# Mutating a minibinder against a Snodgrassella MerR-type domain

A tyrosine on a target helix lay at the heart of the site, with small and hydrophobic side chains beside it and several arginines nearby. The target was the HTH merR-type domain-containing protein from Snodgrassella.

Target sequence: MTNISTSGKMLSIRAFADIFGLTPATVRYYESLGLIAPQRTSGQRRYFTQKDVDWMRFVLHLKNTGMSMAQLQQYVLLRSQGDATIGQRLELLLQTRAAFLQQQAQLEQHVQILNDKIDWYQQRQQGTLSDQVSFAEYLSSIGHHS

Starting minibinder, 70 residues: SPYASMSFEEKLIYDFMRFLRAYFEGDDDDEDDDDGGAGSKAARFRNMSPEEQIQLLIRLFQEFLEVRQQ

Modelled complex:
């Protein structure tokens, strides 16, 4: 057990990895890339604290919003350089957010068309829409475009 | 840097080799006690048949690709 300045739970690599649905190999890979920096006990075993969990959760949020592994490494490197790089870090986050929001809008458009097709079939099945109305005509009638 | 000048395929191989090193170097971590002592993953790999080695590498490459995409 390593003395640390605050009392906290020390997690094994397996316990840490399990929180995120990762393998210990993936956690070690992330460490080798510099994305996380767990400490070691006197017996040279990695241990993870709540601070490491909070950090990993943030890193995974960035990854899941579309930041590449190279961009993640760049972000973490910039962060390690202190306040002089806040602008560069902000630019990376803004770019990631913009790309993710655009992707979200595209998905919403696809869901809308799918819902419209379902509605078109349902109305034909229920008899509330003539069998002579094409899907394209239906979309025009409700002000939607494909 | 030498990495920056690599082709896509060279970068892919380089990154996978790094992932493999992380997999096999886990023998110095208490979570990687997989029934053996120090060096057990590397020793188990060397004692596998060629077919078993290929199957493990395929599984590890698939995991690596998921990590790379996500």
């Amino acid at each position: 057990m390593t003395n640390i300045s605050t009392s906290g739970k020390m997690l094994s690599i397996r316990a840490f990895a399990d929180i995120f649905g990762l393998t210990p190999a993936t956690v070690r890979y992330y460490e080798s890339l510099g994305l996380i920096a767990p400490q070691r006990t006197s017996g040279q075993r990695r241990y993870f604290t709540q601070k490491d969990v909070d950090w990993m959760r943030f890193v995974l949020h960035l990854k899941n919003t579309g930041m590449s592994m190279a961009q993640l490494q760049q972000y973490v490197l910039l962060r390690s350089q202190g306040d002089a790089t806040i602008g560069q870090r902000l630019e990376l986050l803004l770019q990631t957010r913009a790309a993710f929001l655009q992707q979200q809008a595209q998905l919403e458009q696809h869901v809308q068309i799918l819902n419209d097709k379902i509605d078109w079939y349902q109305q034909r099945q229920q008899g509330t829409l003539s069998d002579q109305v094409s899907f394209a005509e239906y979309l025009s009638s409700i002000g939607h475009h494909s | 840097s030498p990495y920056a000048s690599m082709s896509f395929e060279e970068k892919l191989i380089y990154d996978f080799m790094r992932f493999l090193r992380a997999y096999f170097e886990g023998d110095d971590d208490d979570e990687d006690d997989d029934d053996g002592g120090a060096g057990s993953k590397a020793a188990r790999f060397r004692n596998m048949s060629p077919e078993e080695q290929i199957q493990l590498l395929i599984r590890l490459f698939q995991e690596f690709l998921e990590v790379r995409q996500q």

All structures and binding effects described here were predicted by computation, and none was measured.

That tyrosine, Tyr29, met Arg18, Phe19 and Ala22 of binder helix 1 and Val67 of helix 3. Binder Tyr23 rested on target Ala25, and binder Glu63 hydrogen-bonded to target Thr23 and Thr26. From an acidic binder loop, Asp29 and Glu31 formed salt bridges with target Arg46 and Arg14, respectively.

## Trial 1: A22L

A22L came out behind the starting design in the prediction. In helix 1, Ala22 had nestled against target Arg28 and Tyr29, with its backbone hydrogen-bonded to Arg28. The leucine variant could not be placed reliably, suggesting too little room for a larger side chain. Alanine stayed.

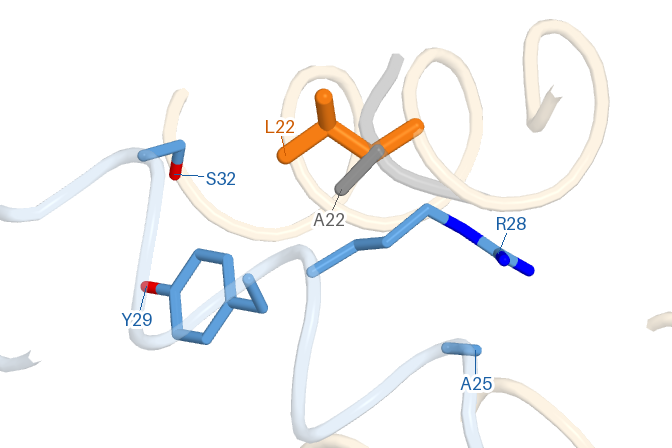
A22L, with the old side chain in gray, the new one in orange, and target Ala25, Arg28, Tyr29 and Ser32 in blue. The close-ups each come from a single predicted structure, whose polar contacts are dashed; the text goes by what most predictions agree on, which may be fewer bonds.

## Trial 2: Q70Y

At the binder's C-terminus, Q70Y was predicted to be neutral and was not kept. Glutamine had only grazed target Lys63, and tyrosine found no lasting partner, so little was lost or gained.

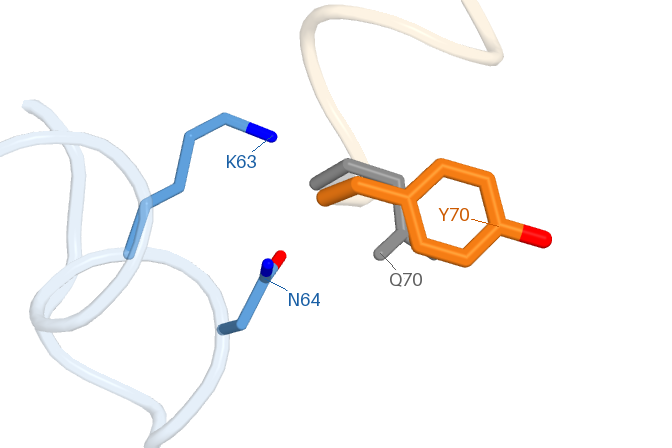
Q70Y with target Lys63 and Asn64.

## Trial 3: D33G

The loop mutation D33G came out level with the running best in the prediction. Neither aspartate nor glycine engaged the target steadily, so this charge seemed dispensable at this stage. Asp33 remained.

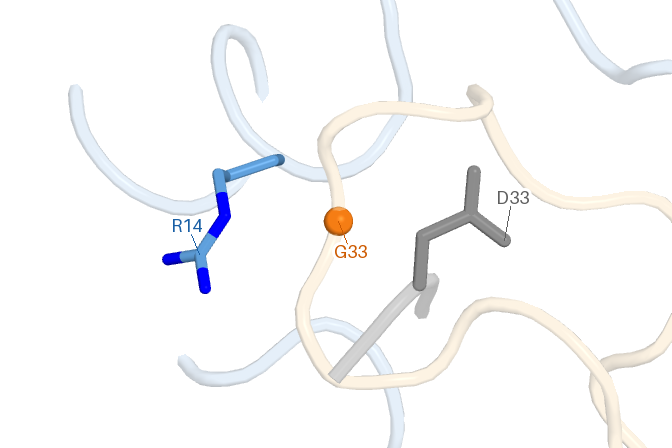
D33G with target Arg14, the old binder superimposed on the new pose.

## Trial 4: F19I/D28E

F19I/D28E was computed to be strongly unfavorable and was dropped. Phe19 in helix 1 had lain against target Ala25 and Tyr29, whereas Asp28 in the binder loop had no stable contact. The variant lacked a dependable pose. Replacing a flat ring with a branched side chain was the likelier cause, although the mutations were not separated.

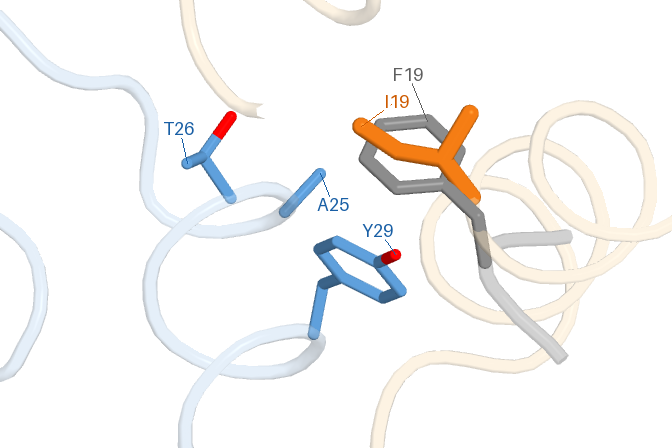
F19I with target Ala25, Thr26 and Tyr29.

## Trial 5: Y23R

Y23R was predicted to impair binding severely. Tyr23 in helix 1 had covered target Ala25, and with arginine no convincing complex emerged. A flexible cation was probably a poor cover for that methyl group, especially near target Arg28. The starting design remained the running best.

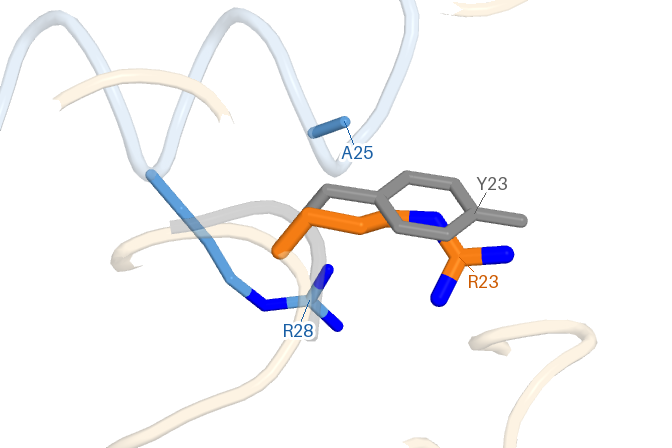
Y23R with target Ala25 and Arg28.

## Trial 6: R68I

R68I was predicted to improve binding and became the running best. Arg68 in helix 3 had made no persistent contact, but isoleucine settled against target Met69. A nonpolar side chain suits methionine, and the gain plausibly came from this added hydrophobic contact.

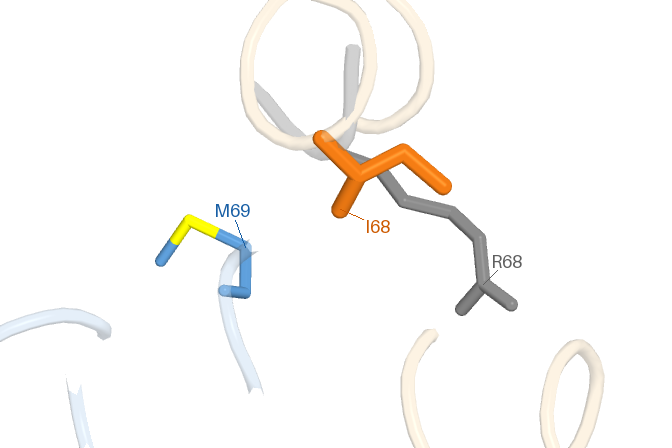
R68I with target Met69.

## Trial 7: V67T

V67T, also in helix 3, was predicted to be neutral. Threonine preserved valine's packing against target Thr26, Tyr29 and Tyr30 and its backbone hydrogen bond to Lys63. It added a hydrogen bond to Thr26 and another from its backbone to Tyr30, but binder Glu63 lost its bond to Thr26. These changes may have offset each other, and valine was retained.

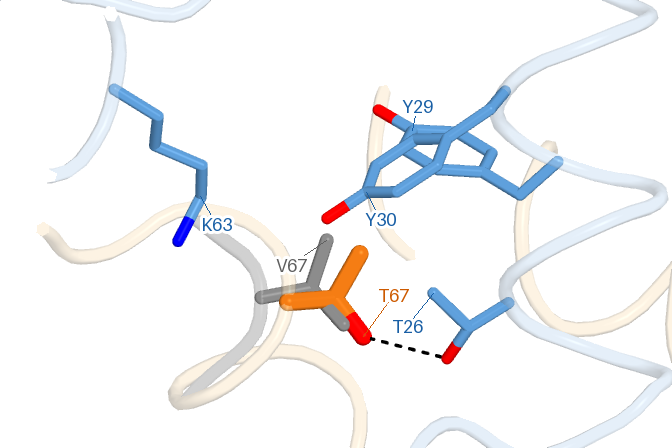
V67T with target Thr26, Tyr29, Tyr30 and Lys63.

## Trial 8: F19S

F19S came out far behind in the prediction and was discarded. In the running best, binder Phe19 spanned target Ala25, Thr26 and Tyr29. Serine yielded no reliable pose, presumably because a small polar group could not replace the ring's broad surface.

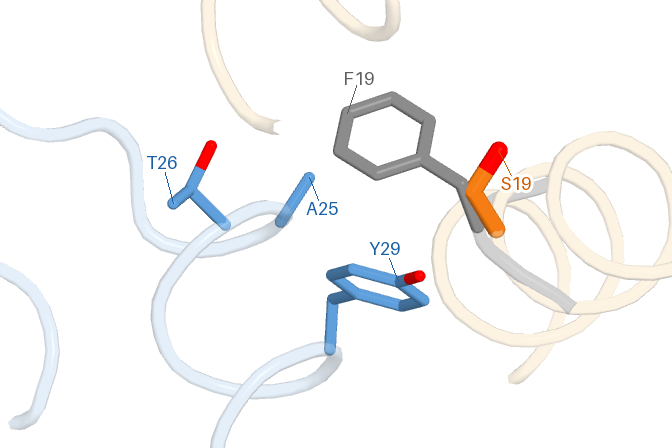
F19S with target Ala25, Thr26 and Tyr29, the variant superimposed on the earlier design's pose.

## Trial 9: F19Y/D30Q

Together, F19Y/D30Q were computed to make little difference and were not adopted. Binder Tyr19 still lay against target Ala25 and Tyr29 and now hydrogen-bonded to Thr26, while binder Glu63 lost its hold on Thr23 and Thr26. Binder loop position 30 only brushed target Arg45 with either residue. Keeping an aromatic ring appeared to preserve the interface, with the hydroxyl perhaps competing against Glu63.

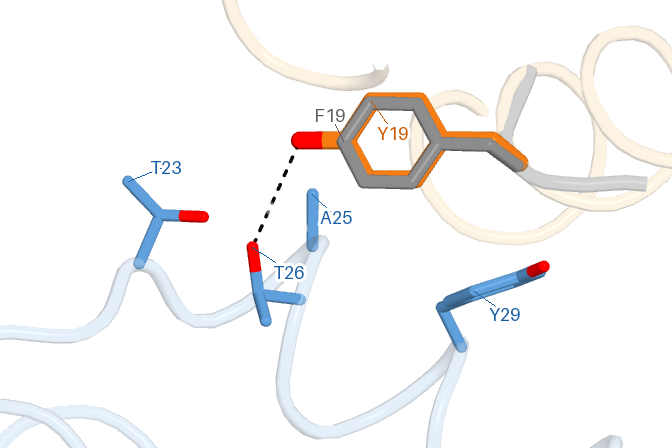
F19Y with target Thr23, Ala25, Thr26 and Tyr29.

## Trial 10: D28P

D28P was predicted to be neutral, leaving the running best unchanged. Binder Asp28 had skimmed target Arg45, and proline made no steady contact. This loosely engaged part of the loop apparently tolerated a stiffer, uncharged residue.

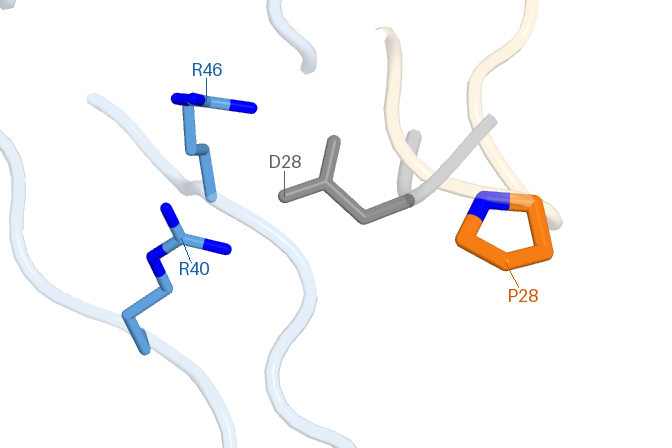
D28P with target Arg40 and Arg46.

## Trial 11: E31L

In the prediction, E31L came out about even and was set aside. In the running best, loop residue Glu31 was only marginally in touch with target Ser12, Ile13 and Arg14, without the starting design's salt bridge. Leucine found no steady partner, but there seemed little to lose.

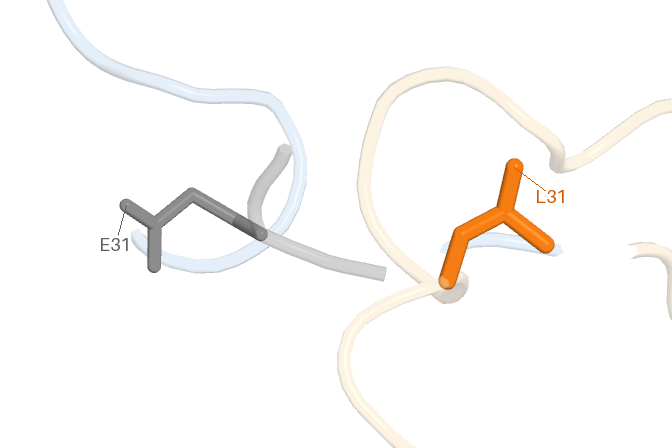
E31L, the old binder superimposed on the new pose, with no target residue near enough to draw.

## Trial 12: Y23L/D29N

Y23L/D29N was predicted to be highly deleterious and was rejected. Binder Tyr23 had rested on target Ala25, its backbone bonded to Arg28, while binder Asp29 had paired with target Arg46. The variant could not be confidently positioned. Loss of the ring, the charge or both could have been responsible.

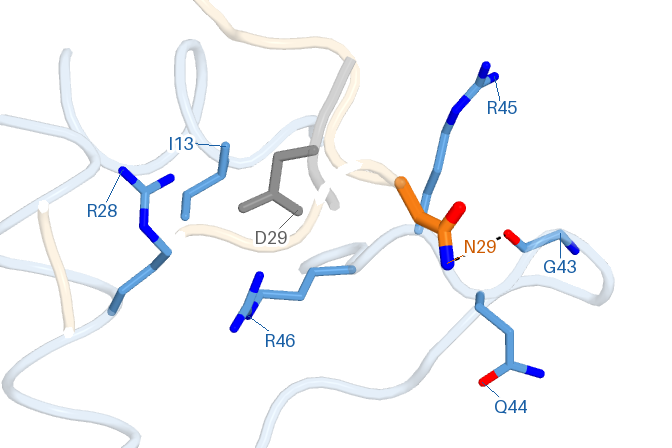
D29N with target Ile13, Arg28, Gly43, Gln44, Arg45 and Arg46.

## Trial 13: F19A

F19A was computed to be very unfavorable, and Phe19 stayed. Trimming the binder side chain to a methyl removed the ring that had covered target Ala25, Thr26 and Tyr29, and no trustworthy pose remained. Since alanine suits helices, lost packing was a likelier explanation than a weakened helix 1.

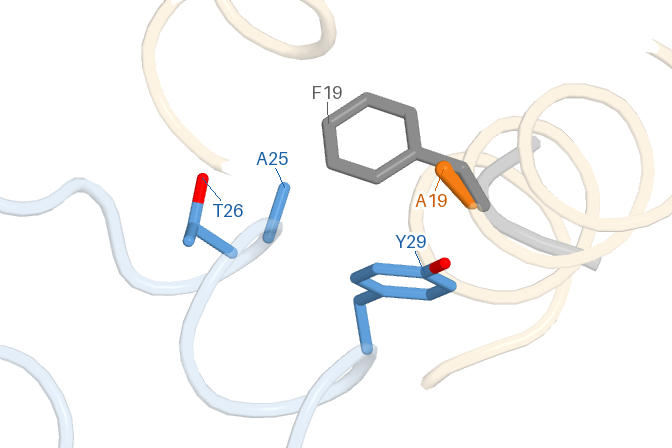
F19A with target Ala25, Thr26 and Tyr29.

## Trial 14: E25D/D30G

E25D/D30G came out ahead in the prediction, and both mutations joined R68I in the running best. At the end of helix 1, Glu25 had lacked a steady contact, and Asp25 only just reached target Arg28 and Arg46. Binder position 30 grazed target Arg45 before and after.

The clearer changes were in neighboring binder residues. Asp28 now leaned on target Gln44, and Asp29 lay against target Arg46 and hydrogen-bonded to its backbone. Glycine's flexibility may have let the loop settle closer, but neither mutation could be credited alone.

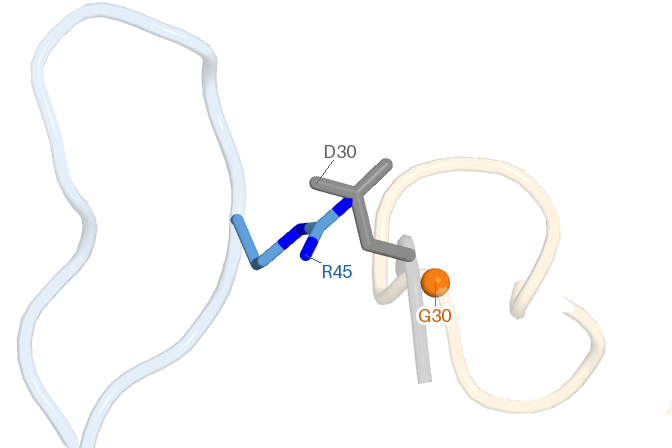
D30G with target Arg45.

## Trial 15: E31D/Q70I

The pair E31D/Q70I was predicted to be neutral and was not carried forward. Binder Asp31 kept glutamate's contact with target Pro24 and salt bridge to Arg28, adding a backbone hydrogen bond to Arg14, so the shorter acid seemed adequate here. At the binder's terminus, isoleucine gave up glutamine's contact with target Gly66, while binder Gln69 exchanged a backbone hydrogen bond to target Lys63 for packing against it.

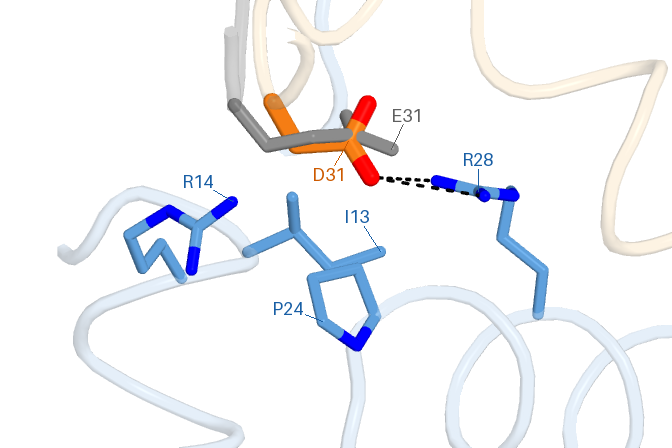
E31D with target Ile13, Arg14, Pro24 and Arg28.

## Trial 16: G26R

G26R was predicted to impair binding, so glycine remained. Just beyond helix 1, Gly26 had lightly touched target Arg28, and arginine made no stable contact. The contacts explained little. The turn may have needed glycine's backbone freedom, or a positive charge may have been unwelcome near the target's arginines.

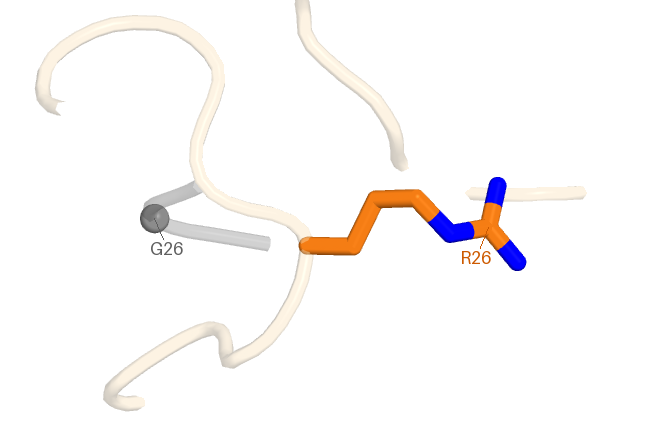
G26R, the old binder superimposed on the new pose, with no target residue within drawing range.

## Trial 17: Q70L

Q70L was computed to be favorable and entered the running best. The terminal leucine lost glutamine's contact with target Gly66 and gained no steady replacement. Binder Gln69 again traded its backbone hydrogen bond to target Lys63 for packing. Because the same trade had accompanied the neutral E31D/Q70I, the contacts did not account for the gain.

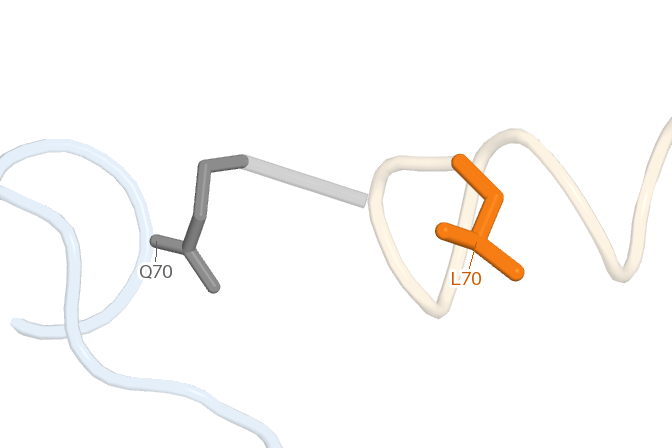
Q70L, the old binder superimposed on the new pose, with no target residue close enough to show.

## Trial 18: D28P

D28P, now made in the updated running best, came out behind in the prediction and was dropped. Unlike in trial 10, binder Asp28 had been resting on target Gln44, with its backbone bonded to Arg45. Proline kept neither contact. Binder Asp29 also lost its salt bridge to target Arg28 and its backbone bond to Arg45, and binder Phe19 slipped off target Ala25.

A new salt bridge from binder Asp32 to target Arg28 apparently did not compensate. The once harmless proline seemed to become costly when the loop had contacts to lose.

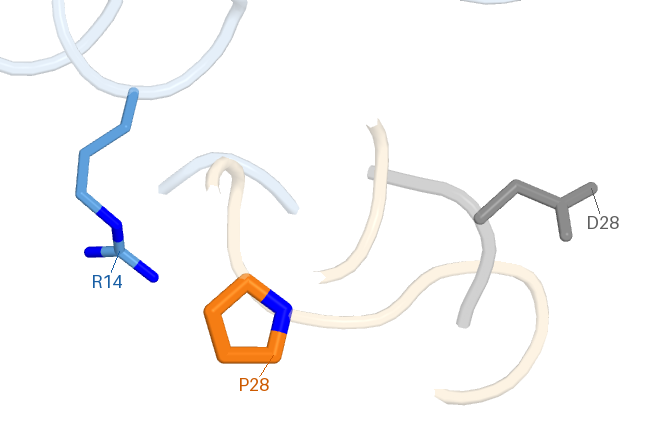
D28P with target Arg14, the old binder superimposed on the new pose.

## Trial 19: R18H/E31D

R18H/E31D was predicted to be strongly deleterious and was not kept. In helix 1, Arg18 had stretched across target Tyr29 and Leu33, hydrogen-bonding to both the side chain and backbone of Ser32. The shorter histidine packed against Tyr29 and Ser32 and kept the side-chain bond, but lost Leu33 and the backbone bond.

Binder Glu31 had engaged target Arg14, Pro24 and Arg28, whereas Asp31 merely brushed Ile13 and Arg14. Binder Phe19 also lost target Thr26, and binder Asp28 its backbone bond to target Arg45. The tolerance of E31D in trial 15 pointed toward R18H, but Asp31 sat differently here, so the cause remained uncertain.

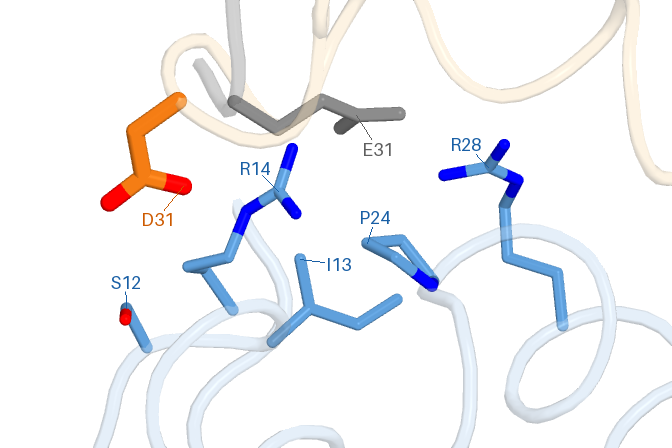
E31D with target Ser12, Ile13, Arg14, Pro24 and Arg28.

## The final design

The overall best was the design from trial 17, carrying E25D/D30G/R68I/Q70L. It came out far ahead of the start in the prediction, with a confidently modelled interface.

Final sequence: SPYASMSFEEKLIYDFMRFLRAYFDGDDDGEDDDDGGAGSKAARFRNMSPEEQIQLLIRLFQEFLEVIQL

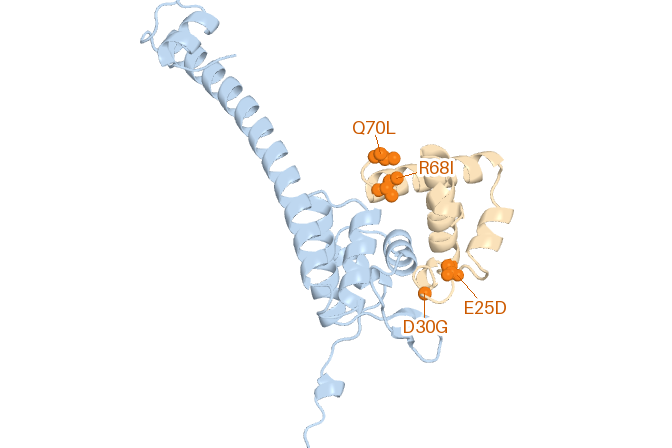
The final complex, with the target in pale blue, the binder in pale orange and side chains that differ from the start as orange spheres.

## What this target wants from a binder

In binder helix 1, the predictions favored an aromatic ring at position 19 over target Ala25 and Tyr29, a small alanine at 22 and tyrosine at 23. They also favored a long arginine at 18 reaching target Ser32 and Leu33, although that evidence came from a paired mutation. In helix 3, valine or threonine at 67 fitted against target Thr26, Tyr29 and Tyr30, and nonpolar isoleucine at 68 suited target Met69. Binder Glu63 supplied hydrogen bonds that appeared exchangeable, and leucine was favored at 70 without an evident contact.

Against target Arg28, Arg45 and Arg46, the predictions favored an acidic, pliable binder loop, with Asp28, Asp29 and Glu31 making contacts and E25D/D30G taken as a pair. They argued against nonaromatic residues at binder position 19, bulk at 22, arginine at 23 or 26, and proline at 28 once the loop had settled onto the target.